Scientist: The target is acetylglutamate kinase from Sporosarcina: MSKATIELGNLFRRLWSEHVAWTRGTVSGLVFDTPDASFVVARLLQNTRDMGEAIKPYYGVTAAQKYSQLLKEHITLAGDLVEATAEENTEKATDIEKEWFQNGEEIVMFWNSINPYLSLEDFRKMFYEHLSIIKQGTVSLFNKDFKTGIEAFDKMETEALGMADMITKSIVKQFPYKFI

The starting binder is a nanobody: QVQLVESGGGSVQAGGSLRLSCAASGSISSINSMGWFRQAPGKEREGVAALRTEDGRTYYANSVKGRFTVSLDNAKNTVYLQMNSLKPEDTALYYCAASTLPFRDLLSRKFYQYWGQGTQVTVSA

In silico complex, binder last:
């Protein structure tokens, strides 16, 4: 395994692990109205820019900006969904959740459009599982079922690292001359 | 590293008008929204009026629609709250707030990072 391959794998695992950590901080902060919540979510939004920068060497600035934009929208919809749920505004929450899943499909299709070695079926399945786990963890926190919430966080991390590895392998396959 | 300074508060009789100002300074180029919140004694801070800086779209709490107008002077980085037809129920400490966050709910206090110290508005019956 080349040094370049190891470095890319480490980068994506770090970025996705940071994504999970700051997602948990954001959900907890919004559910429990912690005084630092707005700054925790700002740190999570920085992760979306970092994800764009990570793919830029392979796909260029336009693709990197689109990826970052899709992830930014993903986080924005998730935060608005948590708040609509906290307000018990069922109609608003239902509308936002629909948009959140549609944004998830856009992220899946983005990867399908730029990398032919990333299995559409496998990535879609893993990404939708990611969304389901976040929803489950958020509901657990609203219900003060903290054990279930912690278990959801563990699952979320395992799955995020799976997505990181899937993306890394697919980039290496697409650009083998950069990983010699 | 955004500073917000409110002014224009005061006392007025019901039916009167006041205009609040909030000057923003510091690292303001990334601000996506600015708005006004208020807090009456013993109550939580609630959203009153806000705008998105990119397109100028405005949002109002139902209790102030048609009476209050939020506006932005981009050249001075100053947001205003024009308050007309004031009611005793509008009595509160009014805070200016700003956020770099792109959330849709501009009246949720949880999405605002930067806050002024507040200006008192008192409306007597």
């Amino acid at each position: 395994m080349s040094k370049a391959t190891i470095e890319l794998g480490n980068l994506f695992r770090r970025l996705w692990s940071e994504h999970v950590a700051w997602t948990r901080g954001t959900v907890s902060g919004l559910v429990f109205d912690t005084p630092d919540a707005s700054f925790v979510v700002a740190r999570l939004l920085q992760n979306t820019r970092d994800m764009g920068e990570a793919i830029k060497p392979y796909y260029g600035v336009t693709a990197a900006q689109k990826y970052s934009q899709l992830l930014k929208e993903h986080i924005t919809l998730a935060g608005d969904l948590v708040e609509a749920t906290a307000e018990e505004n069922t109609e608003k929450a239902t509308d936002i959740e629909k948009e959140w899943f549609q944004n998830g499909e856009e992220i899946v299709m983005f990867w399908n459009s730029i990398n032919p070695y990333l299995s559409l079926e496998d990535f879609r399945k893993m990404f939708y599982e990611h969304l389901s786990i976040i929803k489950q963890g958020t509901v657990s926190l609203f219900n003060k079922d903290f054990k279930t919430g912690i278990e959801a966080f563990d699952k979320m991390e395992t799955e995020a690292l799976g997505m990181a590895d899937m993306i890394t392998k697919s980039i290496v396959k697409q650009f083998p001359y950069k990983f010699i | 590293q955004v500073q917000l300074v409110e002014s224009g508060g005061g006392s007025v009789q019901a039916g009167g008008s006041l205009r609040l100002s909030c000057a923003a300074s510091g690292s303001i180029s990334s601000i996506n929204s600015m708005g006004w919140f208020r807090q009456a004694p013993g109550k939580e801070r609630e959203g009153v009026a806000a705008l998105r800086t990119e397109d100028g779209r405005t949002y109002y709490a139902n209790s102030v629609k048609g009476r209050f107008t939020v506006s932005l002077d981009n050249a001075k980085n100053t947001v205003y709250l024009q308050m007309n037809s004031l009611k005793p129920e509008d009595t509160a400490l009014y805070y200016c707030a700003a956020s770099t966050l792109p959330f849709r709910d501009l009246l949720s206090r949880k999405f605002y990072q930067y806050w002024g110290q507040g200006t008192q508005v008192t409306v007597s019956a």

Where do they meet?

Colleague: At a mostly helical site. The target offers nonpolar side chains such as Leu30, Val41 and Leu45 alongside the acidic Asp33, Asp80, Glu83 and Glu99. The nanobody engages it through CDR3, from Leu101 to Tyr114, numbered sequentially rather than by an antibody scheme. All the structures and affinity changes here are predictions, with no measurements behind them.

Scientist: The first round is D105S. The binder's Asp105 forms a salt bridge with target Lys92 but lies near the like-charged Glu87. What happens?

Colleague: The mutation is expected to enhance affinity, and this design becomes the incumbent. Ser105 hydrogen-bonds to target Asp80 through both backbone and side chain, although binder Tyr114 loses contact with target Phe39. Removing a negative charge from an acidic neighborhood while adding a small donor probably outweighs the lost salt bridge.

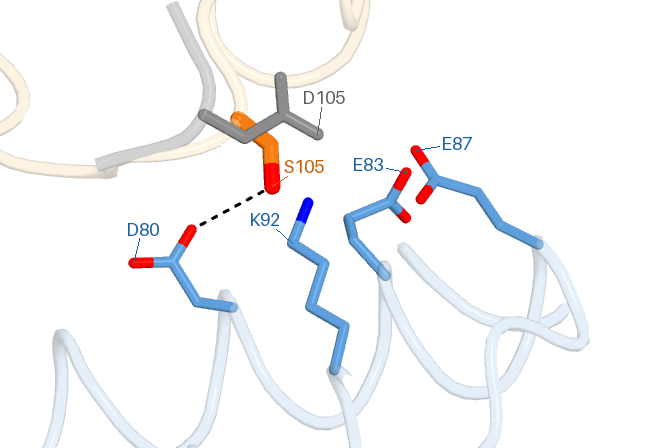
D105S is shown with the old side chain in gray, the new one in orange, and target Asp80, Glu83, Glu87 and Lys92 in blue. Throughout, dashed lines are the polar contacts of just the one model drawn; the discussion ignores those that don't recur across predictions.

Scientist: The binder's Leu101 rests against target Ser38, Val41 and Ala42. What does L101I do?

Colleague: It is expected to reduce affinity, so leucine stays. Isoleucine touches the same residues, but binder Phe103 and Ser105 lose their contacts with target Asp80, and new salt bridges elsewhere do not make up the difference. Branching nearer the backbone may shift the loop.

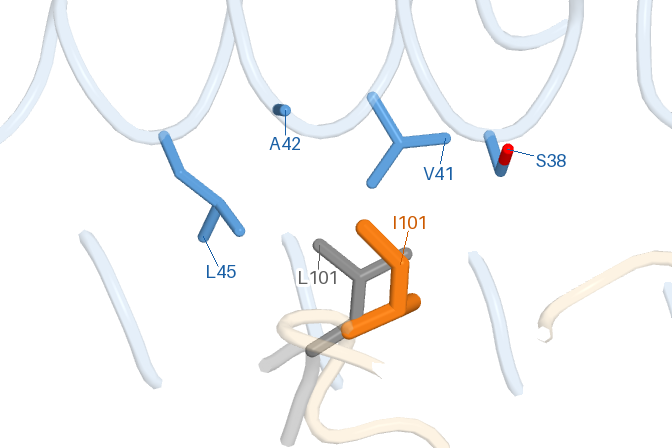
L101I is shown beside target Ser38, Val41, Ala42 and Leu45.

Scientist: And L101Y, replacing the same leucine on that patch?

Colleague: Tyrosine is expected to reduce affinity sharply and is not kept. No reliable binding arrangement emerges, so I can only infer that its long, polar-tipped ring does not fit where leucine does.

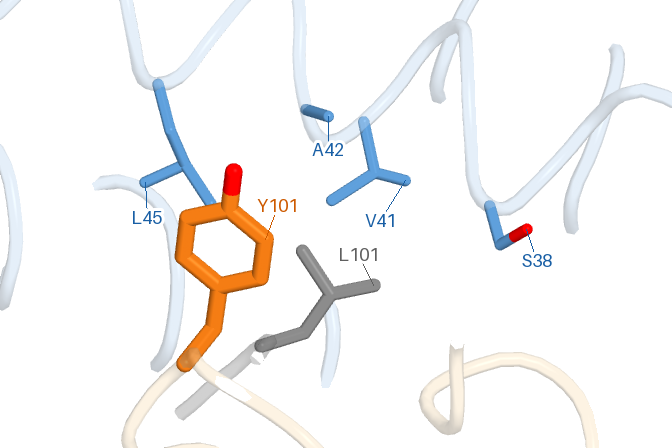
L101Y appears with target Ser38, Val41, Ala42 and Leu45.

Scientist: In the binder, Arg104 pairs with target Glu99, leans on Asp80 and hydrogen-bonds to that aspartate through its backbone. How does R104K fare?

Colleague: Predicted affinity is about the same, and the incumbent keeps arginine. Lysine retains only the backbone bond to target Asp80, which suggests that arginine's side-chain contacts add little, at least while the position stays positive.

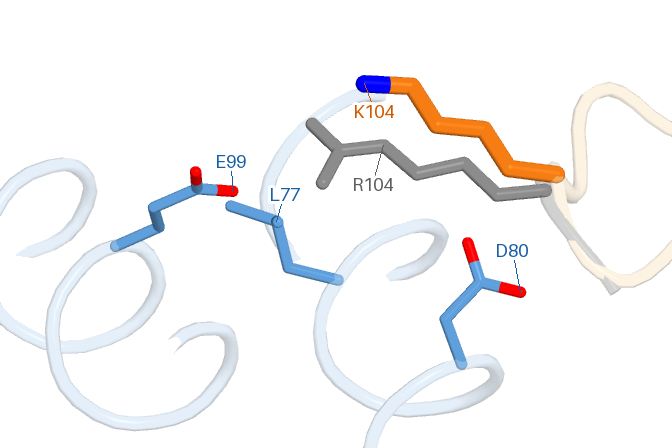
R104K is drawn with target Leu77, Asp80 and Glu99.

Scientist: What about S105Y, changing the binder serine that hydrogen-bonds to target Asp80?

Colleague: A large reduction in affinity is expected, so serine remains. Tyrosine keeps the backbone bond and spreads over target Glu83, Ala84, Glu87 and Lys92, but gives up the side-chain bond to Asp80. Binder Tyr112 also loses its backbone bond to target Ser38. The ring may displace the loop while covering charged groups that prefer water.

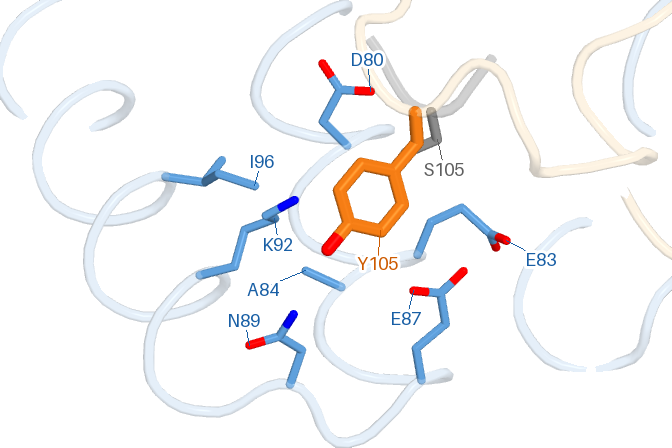
S105Y is shown among target Asp80, Glu83, Ala84, Glu87 and Lys92.

Scientist: The binder's Lys110 lies against target Leu30, Asp33 and Glu83, with a hydrogen bond to the Leu30 backbone and a salt bridge to Glu83. What follows from K110W?

Colleague: It is expected to reduce affinity greatly, and the incumbent stands. The variant cannot be placed on the target with confidence. Tryptophan presumably suffers from both its bulk and its lack of positive charge.

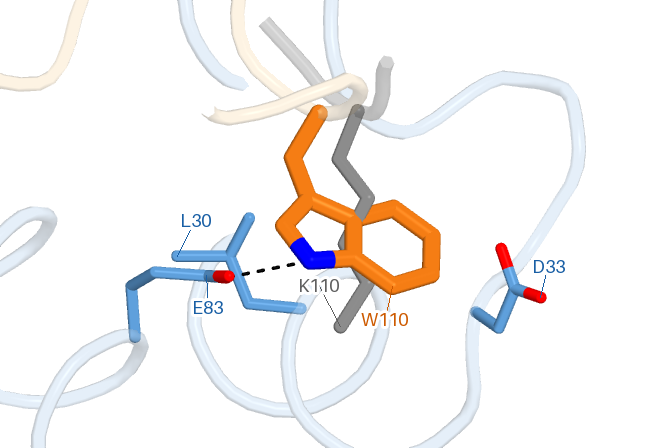
K110W appears beside target Leu30, Asp33 and Glu83.

Scientist: Binder Ser108 hydrogen-bonds to target Glu83. How does the round with S108N go?

Colleague: Asparagine is expected to reduce affinity and is dropped. It still hydrogen-bonds to Glu83 and also presses against it, so the contacts do not explain the decline.

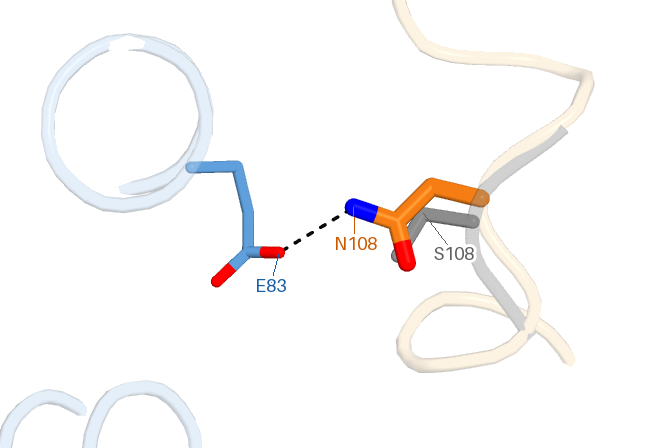
S108N is drawn next to target Glu83.

Scientist: And if S108K replaces that same partner of target Glu83?

Colleague: Expected affinity falls, leaving serine in place. Lysine trades the Glu83 bond for a salt bridge with target Glu87. Other contacts appear too, but binder Phe103 and Ser105 let go of target Asp80. Reaching a different acid may pull the loop out of position.

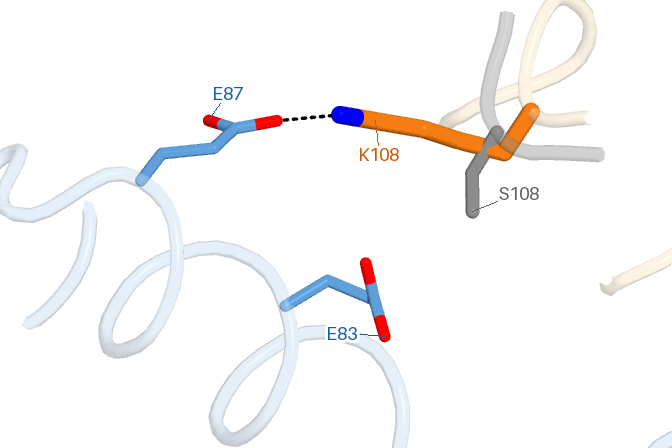
S108K is shown with target Glu83 and Glu87.

Scientist: The binder's Phe103 sits against target Val41, Thr76, Gly79 and Asp80. What is the prediction for F103T?

Colleague: This mutation is expected to enhance affinity, and it joins D105S in the incumbent. Threonine exchanges the ring's packing for a hydrogen bond to target Asp80. Binder Ser105 keeps only its side-chain bond to that aspartate, while binder Lys110 gains a backbone-to-backbone bond with target Ser38. A small hydroxyl-bearing residue probably suits the carboxylate better and lets the loop settle differently.

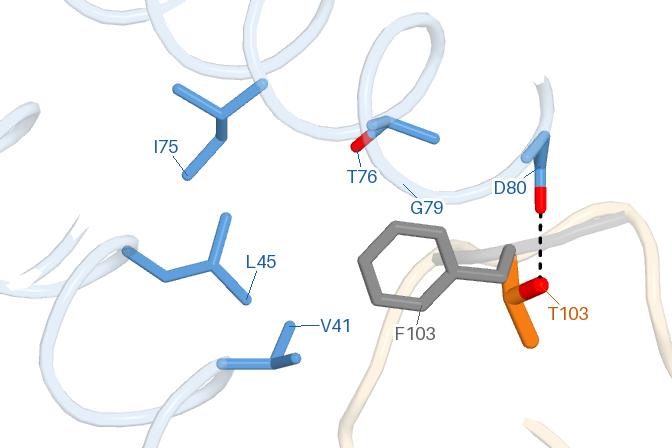
F103T appears among target Val41, Thr76, Gly79 and Asp80.

Scientist: Over in CDR1, binder Asn32 has no consistent contact with the target. What does N32Y change?

Colleague: Affinity is expected to stay essentially level, and the mutation is not adopted. Tyrosine makes no lasting contact either, which likely explains the result. Some CDR3 contacts shift, including loss of the bond from binder Ser105 to target Asp80, so that bond alone may not be decisive.

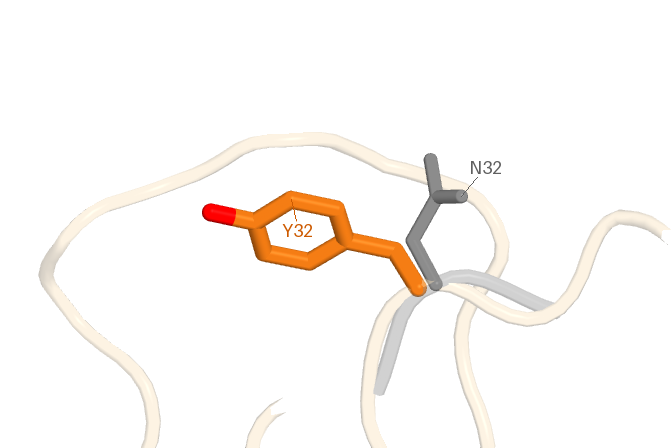
N32Y is shown with no target residue near enough to draw.

Scientist: In the incumbent, Phe111 nestles against target Leu30, Gly79 and Glu83. How does F111L compare?

Colleague: It is expected to reduce affinity, so phenylalanine is retained. Leucine reaches only target Leu30, and neighboring binder Lys110 loses its backbone bond to target Ser38 and its packing against Glu83. The broad ring seems to cover this surface and support its neighbor better.

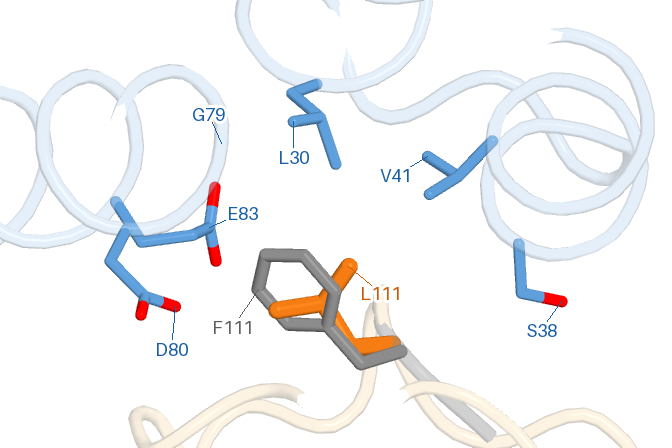
F111L is drawn with target Leu30, Ser38, Gly79 and Glu83.

Scientist: Binder Lys110 now bonds to the target's Ser38 backbone as well as engaging Leu30, Asp33 and Glu83. What about K110R?

Colleague: Arginine is expected to reduce affinity, and lysine stays. The salt bridge to target Glu83 and the bond to Leu30 survive, but the Ser38 bond and the packing against Glu83 do not. Charge alone appears insufficient, and lysine's slimmer tip may fit better.

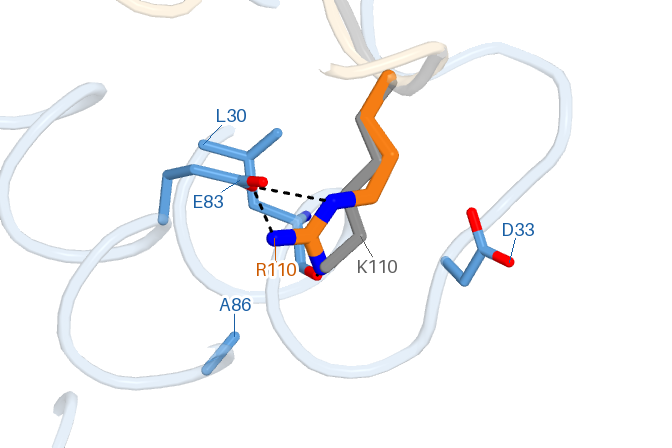
K110R appears with target Leu30, Asp33, Glu83 and Ala86.

Scientist: The incumbent's Ser105 offers its hydroxyl to target Asp80. Where does S105K lead?

Colleague: To an expected reduction in affinity, so the incumbent is unchanged. Lysine lies along target Asp80 and Glu83 and pairs with Glu87, but loses the hydrogen bond and approaches the target's positive Lys92. With Glu87 and Lys92 both nearby, either charge at this position probably meets some repulsion.

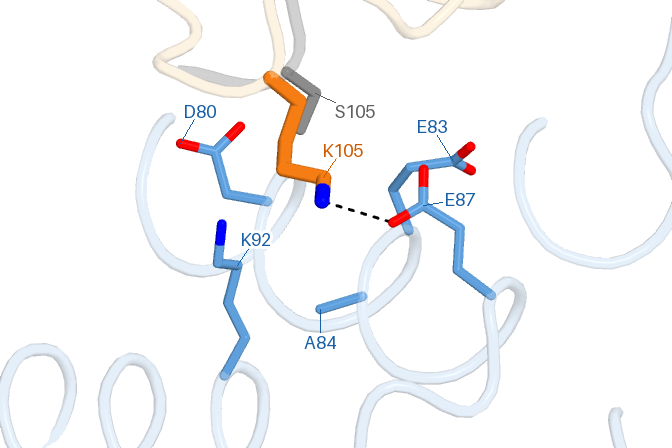
S105K is shown among target Asp80, Glu83, Glu87 and Lys92.

Scientist: What happens with K110D, at the binder lysine lying against target Leu30, Asp33 and Glu83?

Colleague: Aspartate is expected to reduce affinity severely and is not carried forward. There is no trustworthy model of this complex, but a short, negative side chain would likely repel both target acids and could not donate lysine's hydrogen bond.

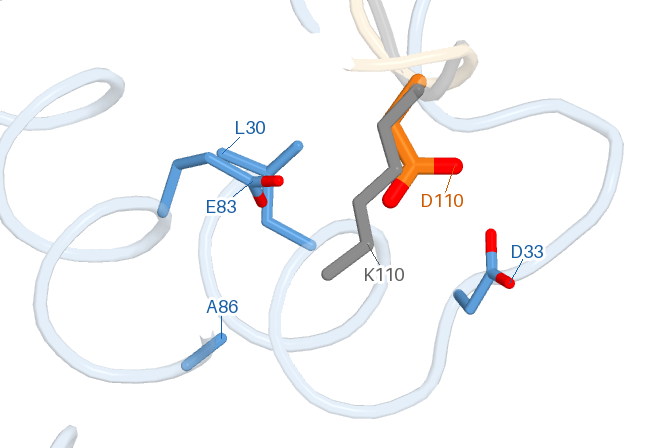
K110D is overlaid on the earlier design's pose, beside target Leu30, Asp33, Glu83 and Ala86.

Scientist: And F111I, replacing the binder ring that covers target Leu30, Gly79 and Glu83?

Colleague: That is expected to reduce affinity by a wide margin, so Phe111 stays. Isoleucine merely grazes target Ser38, and binder Lys110 loses its backbone bond to that residue. Branching close to the backbone may prevent even the contact with target Leu30 that leucine managed.

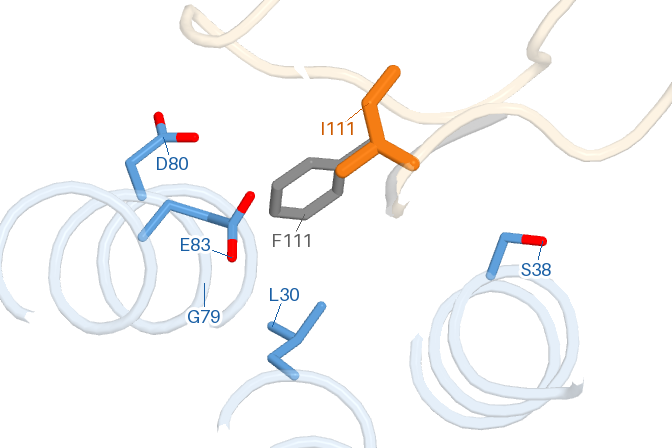
F111I is drawn with target Leu30, Ser38, Gly79 and Glu83.

Scientist: Which design comes out best overall?

Colleague: The one carrying D105S+F103T, with a confidently modelled interface and far better predicted affinity than the start: QVQLVESGGGSVQAGGSLRLSCAASGSISSINSMGWFRQAPGKEREGVAALRTEDGRTYYANSVKGRFTVSLDNAKNTVYLQMNSLKPEDTALYYCAASTLPTRSLLSRKFYQYWGQGTQVTVSA

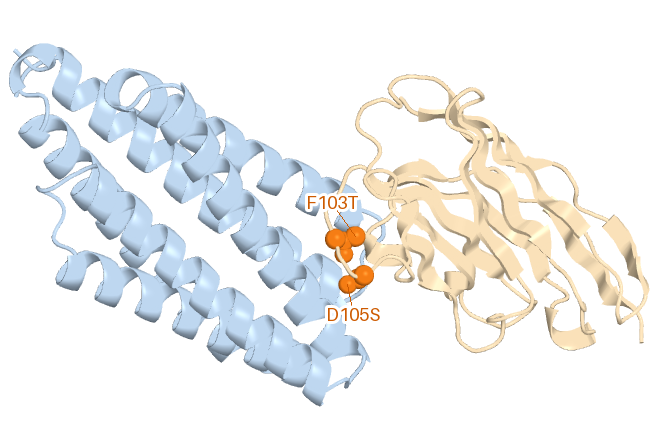
The whole final complex shows the target in pale blue and the binder in pale orange, with the side chains changed by D105S+F103T as orange spheres.

Scientist: So what does this target want from a binder?

Colleague: The predictions favor a CDR3 with small, neutral hydrogen-bond donors facing the target's acids: Thr103 and Ser105 toward Asp80, and Ser108 toward Glu83. They favor closely fitted nonpolar shapes too, with leucine at binder position 101 against target Val41 and Ala42, and a phenylalanine ring at 111 over target Leu30 and Gly79. At binder position 110 they prefer lysine, even over arginine, whereas 104 accepts either.

They disfavor large aromatics at binder positions 101, 105 and 110, isoleucine at 101, aliphatic replacements at 111, longer side chains at 108, either charge at 105 and a negative charge at 110. On this acidic surface, an added salt bridge does not by itself raise predicted affinity; the side chain apparently has to fit without disturbing the rest of the loop.